Nanobody mutations against a Pseudoalteromonas PilZ domain-containing protein

Target sequence: MANIEDRRAFLRLDMEKELITVSWFDTNERQFIRDVMCIDVSKGGFKISIEREIAVNTEVKVQFKSHLKQSKIYVAKVLRAIKQDHGWYDIGLEFIK

Starting nanobody (both chains numbered sequentially): QVQLQESGGGLVQAGGSLRLSCAASGSISNIYSVGWYRQAPGKQRELVAAIFRDGTTKYANSVKGRFTISRDNAANTVYLQMNSLKPEDTAVYYCNVWIINSGRPAEEYWGQGTQVTVSS

This is the structural model for those sequences.
Amino acid sequence: MANIEDRRAFLRLDMEKELITVSWFDTNERQFIRDVMCIDVSKGGFKISIEREIAVNTEVKVQFKSHLKQSKIYVAKVLRAIKQDHGWYDIGLEFIK
Amino acid sequence: QVQLQESGGGLVQAGGSLRLSCAASGSISNIYSVGWYRQAPGKQRELVAAIFRDGTTKYANSVKGRFTISRDNAANTVYLQMNSLKPEDTAVYYCNVWIINSGRPAEEYWGQGTQVTVSS
């Protein structure tokens, strides 16, 4: 469909208008869902800021425009989780599906 | 705002089958996922199975191949088919629903639970 450059541009426009929904299970198999803002977009991935650590290698389901029933669920993996000075975490994610 | 009613629990002999149902009512327009959790006496509540709105599923390792989660969107009902039941499956089973809302945080709802008892 679109090349990677076009997909990245589309993602930025969605993130500027709406929160993205991320969902994951922690190591105790408890589900978490958060609406987050993307703080950086790269080839094949993106970075979010969130008040909670998500462990490296955690599989994360990602949705844009999640209030629409037809919105696609993408799958990403956590590559990095870095606590910032303000106490929140920068979570680096790489799409895998 | 959302009510969940589990049914289908009961007493069954090892090797038997049960089908649990979770019927949702109220403001249910944007369900993100439905899950079944279980809690045995003295243990923490644990995930059994989940189904997402795109149809993908997740199962606990202890139930893979024996349990199947499925959904009937027209009836707003999620099922857990439990086959080859073992005494260690004995627990209260809870339905769990995540609803996503435009402009508000996602909301989690729990049912009251239904007892499953598997005798040897």

All structures and binding outcomes here were computed, and none was measured experimentally.

1. D54->T: predicted binding deteriorated sharply versus the starting design. In CDR2, D54 had rested against target I73; with threonine, the nanobody could not be placed reliably. That single contact did not explain so large a loss, and the mutation was dropped.

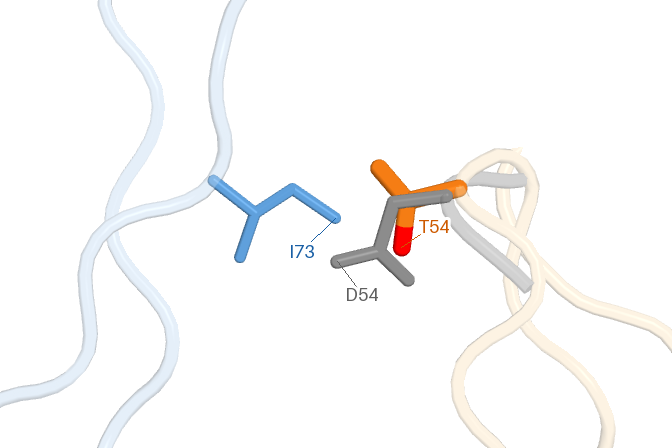
D54->T overlaid on the earlier pose near target I73, with the old side chain gray, the new one orange and target residues blue. Each close-up shows one of several predicted models, with close polar atoms joined by dashes; the discussion ignores those that don't recur across predictions.

2. F52->D scored as a predicted gain and became the best design so far. The CDR2 phenylalanine had lain against target F25 and K61. Aspartate instead hydrogen-bonded to target Q31 and formed a salt bridge with K61. Binder D54 also paired with that lysine, and binder W98 gained a hydrogen bond to the Q31 backbone. This polar, positively charged spot apparently suited a carboxylate better than a ring.

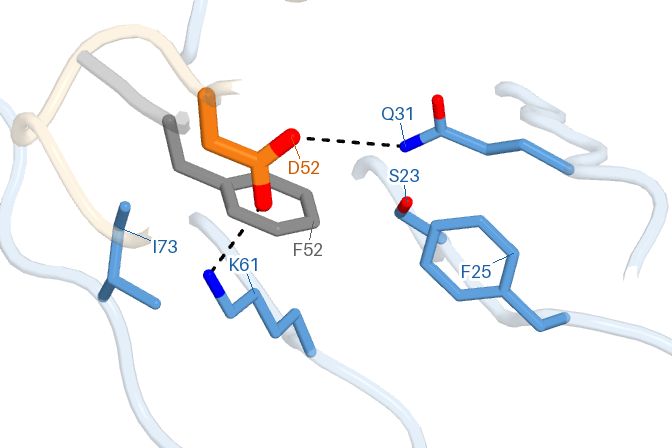
F52->D with target S23, F25, Q31, K61 and I73.

3. Per the model, S33->D probably left affinity about the same. The CDR1 aspartate kept serine's hydrogen bond to target Q31, touched I33 and paired with K61. However, binder D54 lost its own bridge to K61 and W98 its backbone bond, suggesting an exchange of contacts with no net benefit. Serine stayed.

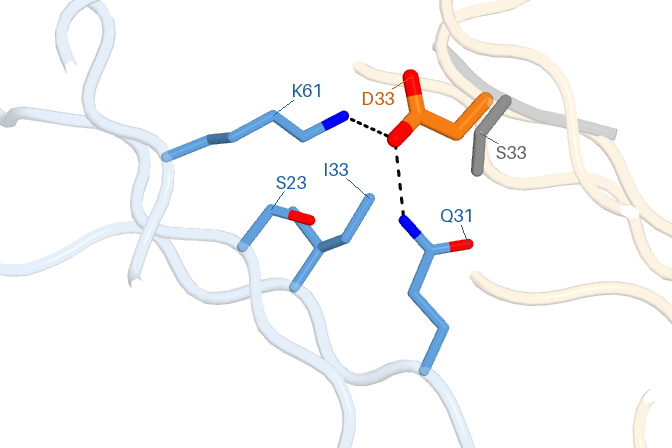
S33->D with target S23, Q31, I33 and K61.

4. A106->K: predicted binding held steady. In CDR3, alanine had touched target I33. Lysine kept that contact, hydrogen-bonded to target T21 and S66, and formed a salt bridge with D35. Binder W98 meanwhile lost its hold on target Q31, which may have offset these additions. Alanine was retained.

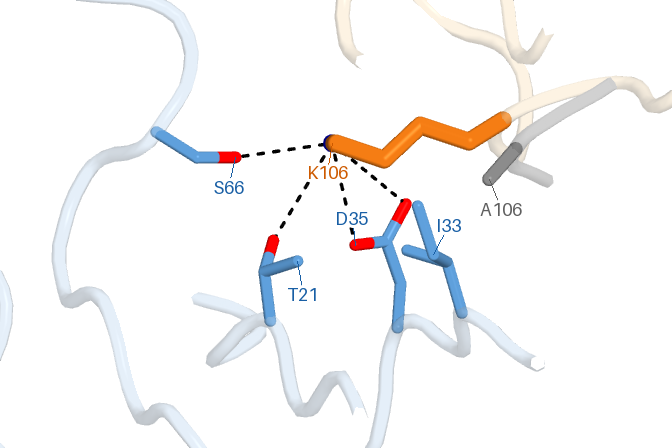
A106->K with target T21, I33, D35 and S66.

5. T56->D + I100->F came out as a predicted loss. CDR2 position 56 went from grazing target K61 to forming a salt bridge with it, while CDR3 position 100 moved from target S66 to T21. Binder D54 lost its K61 bridge, and Y32 and R53 lost hydrogen bonds to target Q63 and the S66 backbone, respectively. Neither mutation could be blamed alone, and neither was kept.

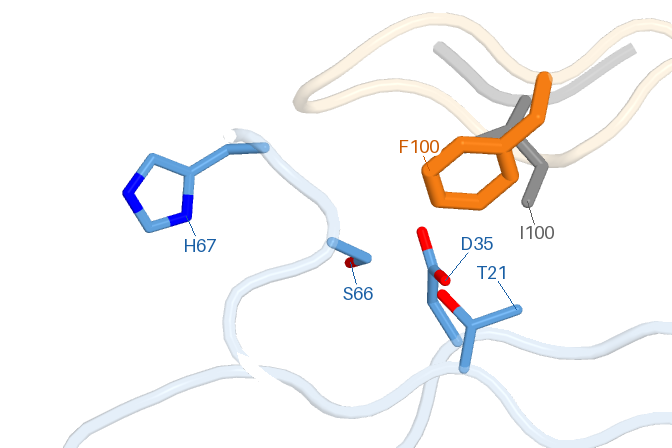
I100->F with target T21, D35, S66 and H67.

6. According to the model, A106->D probably lowered affinity. Aspartate gave up alanine's contact with target I33, lay against R34 and hydrogen-bonded to the D35 backbone. It also brought its negative charge close to that of D35. Repulsion was a plausible cause, since alanine and lysine were both tolerated here. The mutation was discarded.

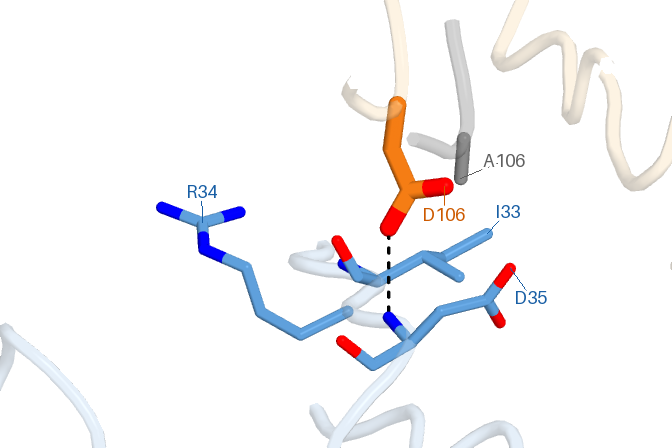
A106->D with target I33, R34 and D35.

7. I100->Q + A106->G: predicted binding fell far below the best design so far, with no dependable pose. The original CDR3 residues had touched target S66 and I33, respectively. Reduced nonpolar contact or a more flexible loop could have contributed, but the effects were not separated. Both mutations were dropped.

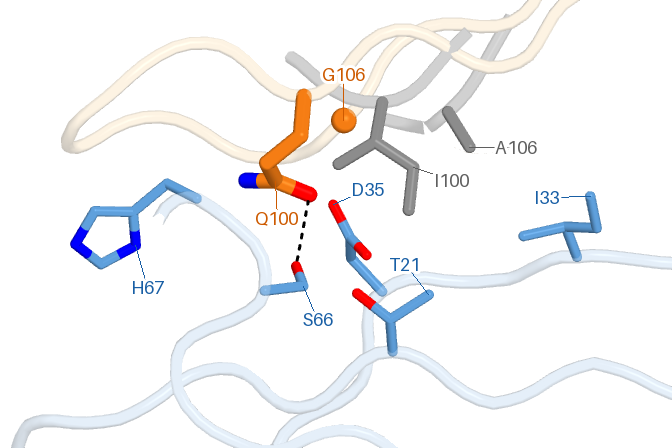
I100->Q + A106->G with target T21, I33, D35, S66 and H67.

8. D54->N + W98->Y drew a verdict of large predicted loss, and the model found no convincing placement. D54 had paired with target K61 and touched I73, while W98 in CDR3 had covered target Q31, F32 and I33. Asparagine removed the charge and tyrosine offered a smaller ring, so either could have mattered. Neither was kept.

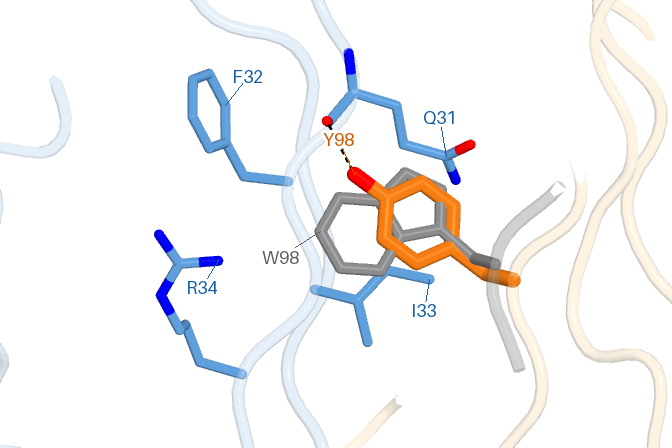
W98->Y with target Q31, F32, I33 and R34.

9. In the model, A50->G probably weakened binding. The CDR2 alanine had sat against target F25, whereas glycine made no consistent contact. Even one methyl group seemed useful beside that ring, although added backbone flexibility could also have hurt. Alanine stayed.

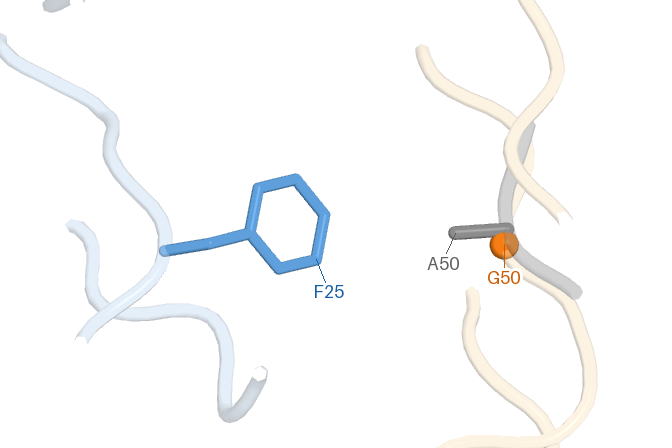
A50->G with target F25.

10. S102->T: predicted binding was essentially unchanged. In CDR3, serine had rested on target H67, and threonine only brushed it. This loop contact appeared to contribute little, and serine was retained.

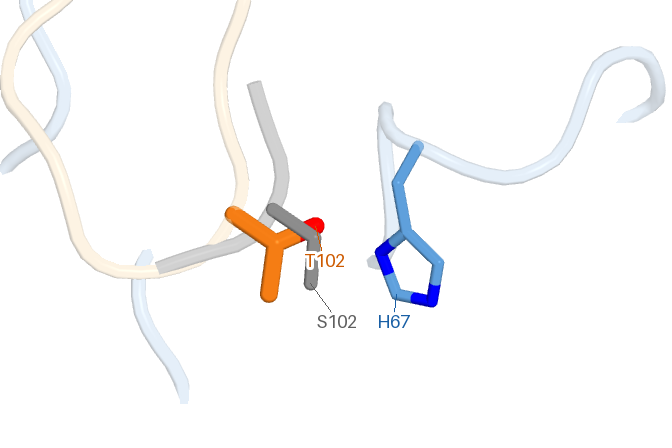
S102->T with target H67.

11. Y32->L + P105->F scored as a predicted gain, and both were carried forward. In CDR1, leucine kept tyrosine's contact with target I33 but gave up S23 and Q63, and binder R53 gained a hydrogen bond to Q63. In CDR3, proline had only skimmed target D35, whereas phenylalanine lay against both D35 and L19. The new nonpolar contact or the smaller side chain at 32 may have helped, despite the loss of binder D54's salt bridge and W98's backbone bond.

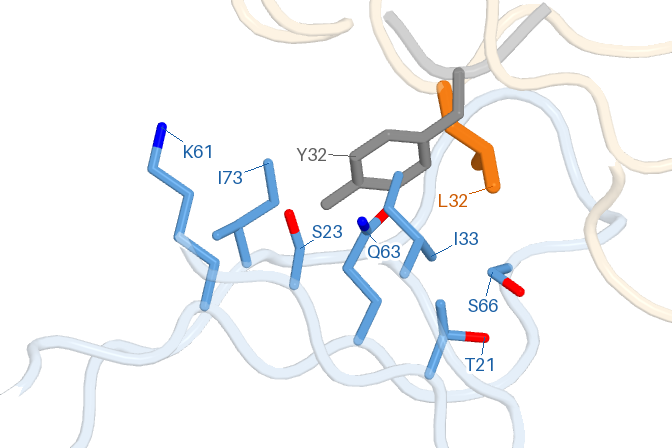
Y32->L with target T21, S23, I33, K61, Q63, S66 and I73.

12. Per the model, L32->F probably lowered affinity greatly. Phenylalanine reached target T21 and Q63 as well as I33, but binder R53 lost its hydrogen bond to Q63. The ring may have crowded that polar residue without supplying the hydrogen bond that tyrosine had made. Leucine stayed.

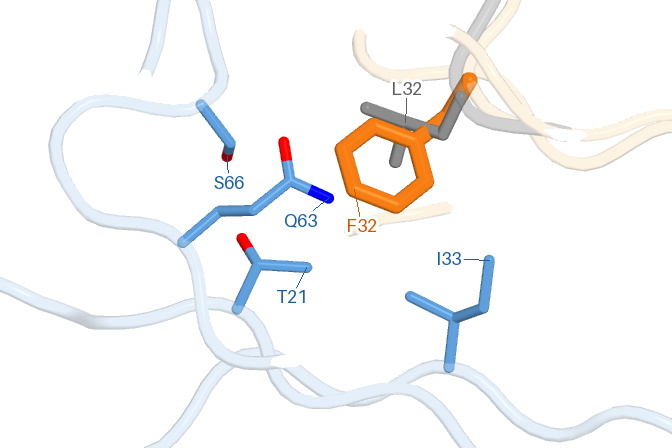
L32->F with target T21, I33, Q63 and S66.

13. L32->F + S33->D: predicted binding deteriorated steeply, and no reliable pose remained. The replaced residues had contacted target I33 and Q31, respectively. Phenylalanine alone had already been very costly, whereas the aspartate had been neutral in an earlier background, making the ring the likelier cause. The pair was dropped.

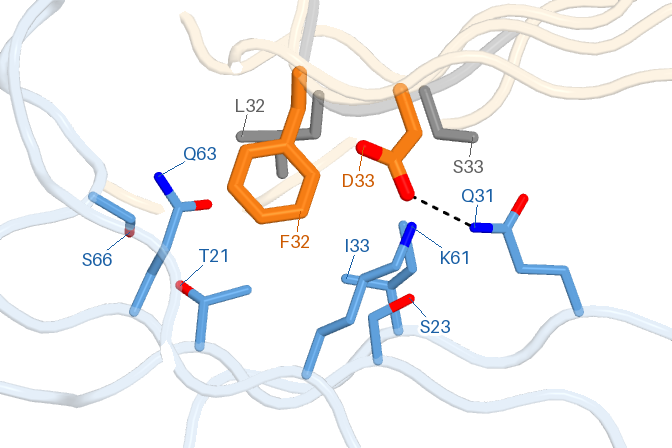
L32->F + S33->D with target T21, S23, Q31, I33, K61, Q63 and S66.

14. S29->N + D54->H came out as a large predicted loss, with the nanobody's position left uncertain. S29 in CDR1 had only grazed target K69, while D54 had rested on I73. Suspicion fell on position 54, given the earlier result with threonine, but this pair did not isolate it. Neither mutation was kept.

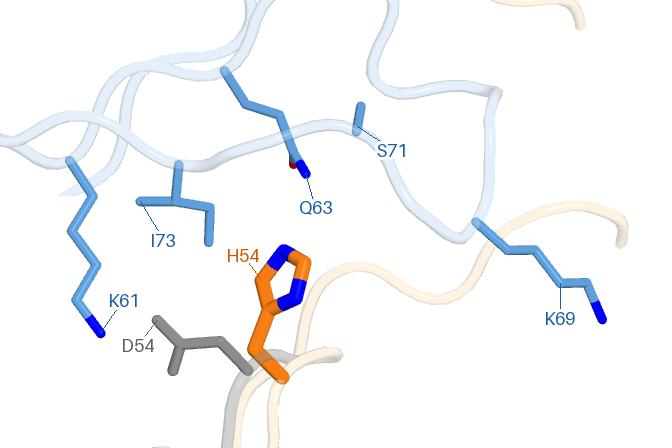
D54->H with target K61, Q63, K69, S71 and I73.

15. According to the model, S29->T + R53->L probably boosted affinity, making this the best design so far. Position 29 merely shifted its light touch from target K69 to H67. In CDR2, arginine had hydrogen-bonded to target Q63 and the backbone of S66 and L68; leucine instead nestled among S23, K61, Q63 and I73. Binder D52 gained hydrogen bonds to target S23 and Q31, and binder N30 switched its backbone partner from H67 to S66. The contacts suggested that compact nonpolar packing at 53 helped, though it was not tested alone.

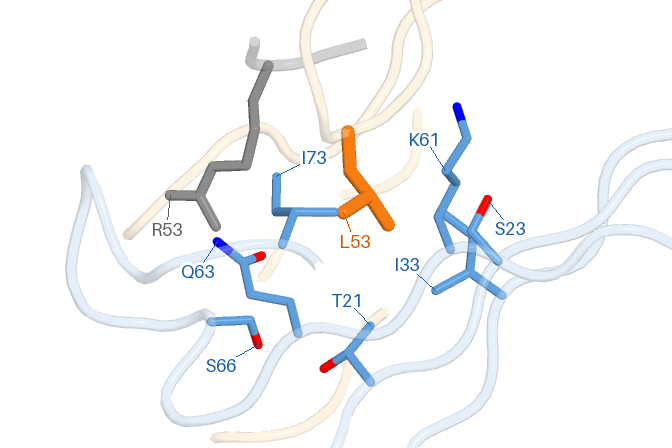
R53->L with target T21, S23, I33, K61, Q63, S66 and I73.

16. L53->R + F105->P: predicted binding declined. Arginine again bonded to target Q63 and the neighboring loop backbone, but leucine's packing disappeared, as did binder D52's hydrogen bonds to S23 and Q31. Proline touched target D35 but not L19. This double reversion supported keeping leucine and phenylalanine together, without dividing the credit.

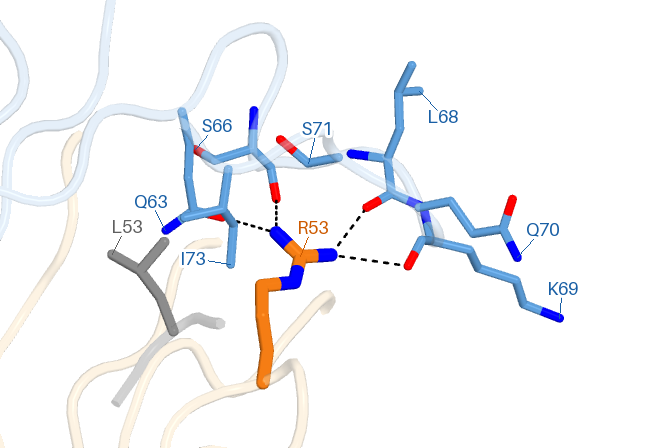
L53->R with target Q63, S66, L68, K69, Q70, S71 and I73.

17. R104->K was scored as neutral for predicted binding. In CDR3, arginine had skimmed target D35, and lysine skimmed H67 instead. Neither appeared to anchor the interface, and arginine stayed.

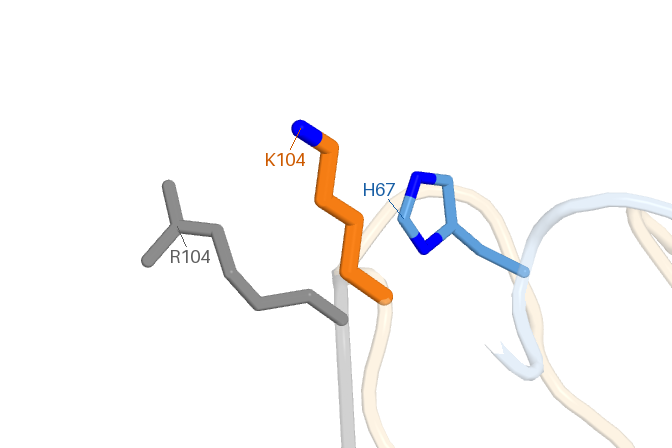
R104->K with target H67.

Design 15 was the best overall, carrying S29->T + Y32->L + F52->D + R53->L + P105->F. It had a confidently modelled interface and was predicted to bind far better than the starting nanobody.

Final sequence: QVQLQESGGGLVQAGGSLRLSCAASGSITNILSVGWYRQAPGKQRELVAAIDLDGTTKYANSVKGRFTISRDNAANTVYLQMNSLKPEDTAVYYCNVWIINSGRFAEEYWGQGTQVTVSS

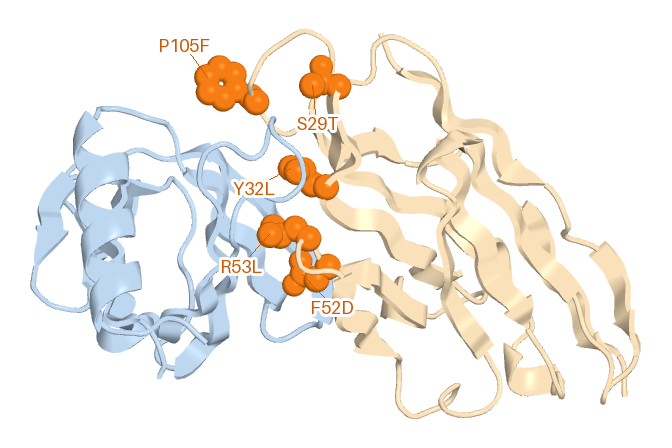
The final complex, with the target pale blue, the nanobody pale orange and side chains that differ from the start as orange spheres.

The predictions favored a binder that met target K61 with aspartates at 52 and 54, the first also hydrogen-bonding to target S23 and Q31. Around these, they favored nonpolar side chains: A50 against target F25, L32 against I33, L53 beside I73 and F105 against L19, with the last two supported only by paired mutations. Binder W98 covered target Q31 through I33, and I100 lay on S66 and H67, though neither was changed alone. Binder K58 and E108 formed untested salt bridges with target E29 and R30, respectively.

The predictions argued against replacing binder D54, trimming A50 to glycine, putting phenylalanine at 32, or placing an acid at 106 near target D35. Extra salt bridges from positions 33 and 106 brought no predicted gain, and conservative changes at 102 and 104 made little difference.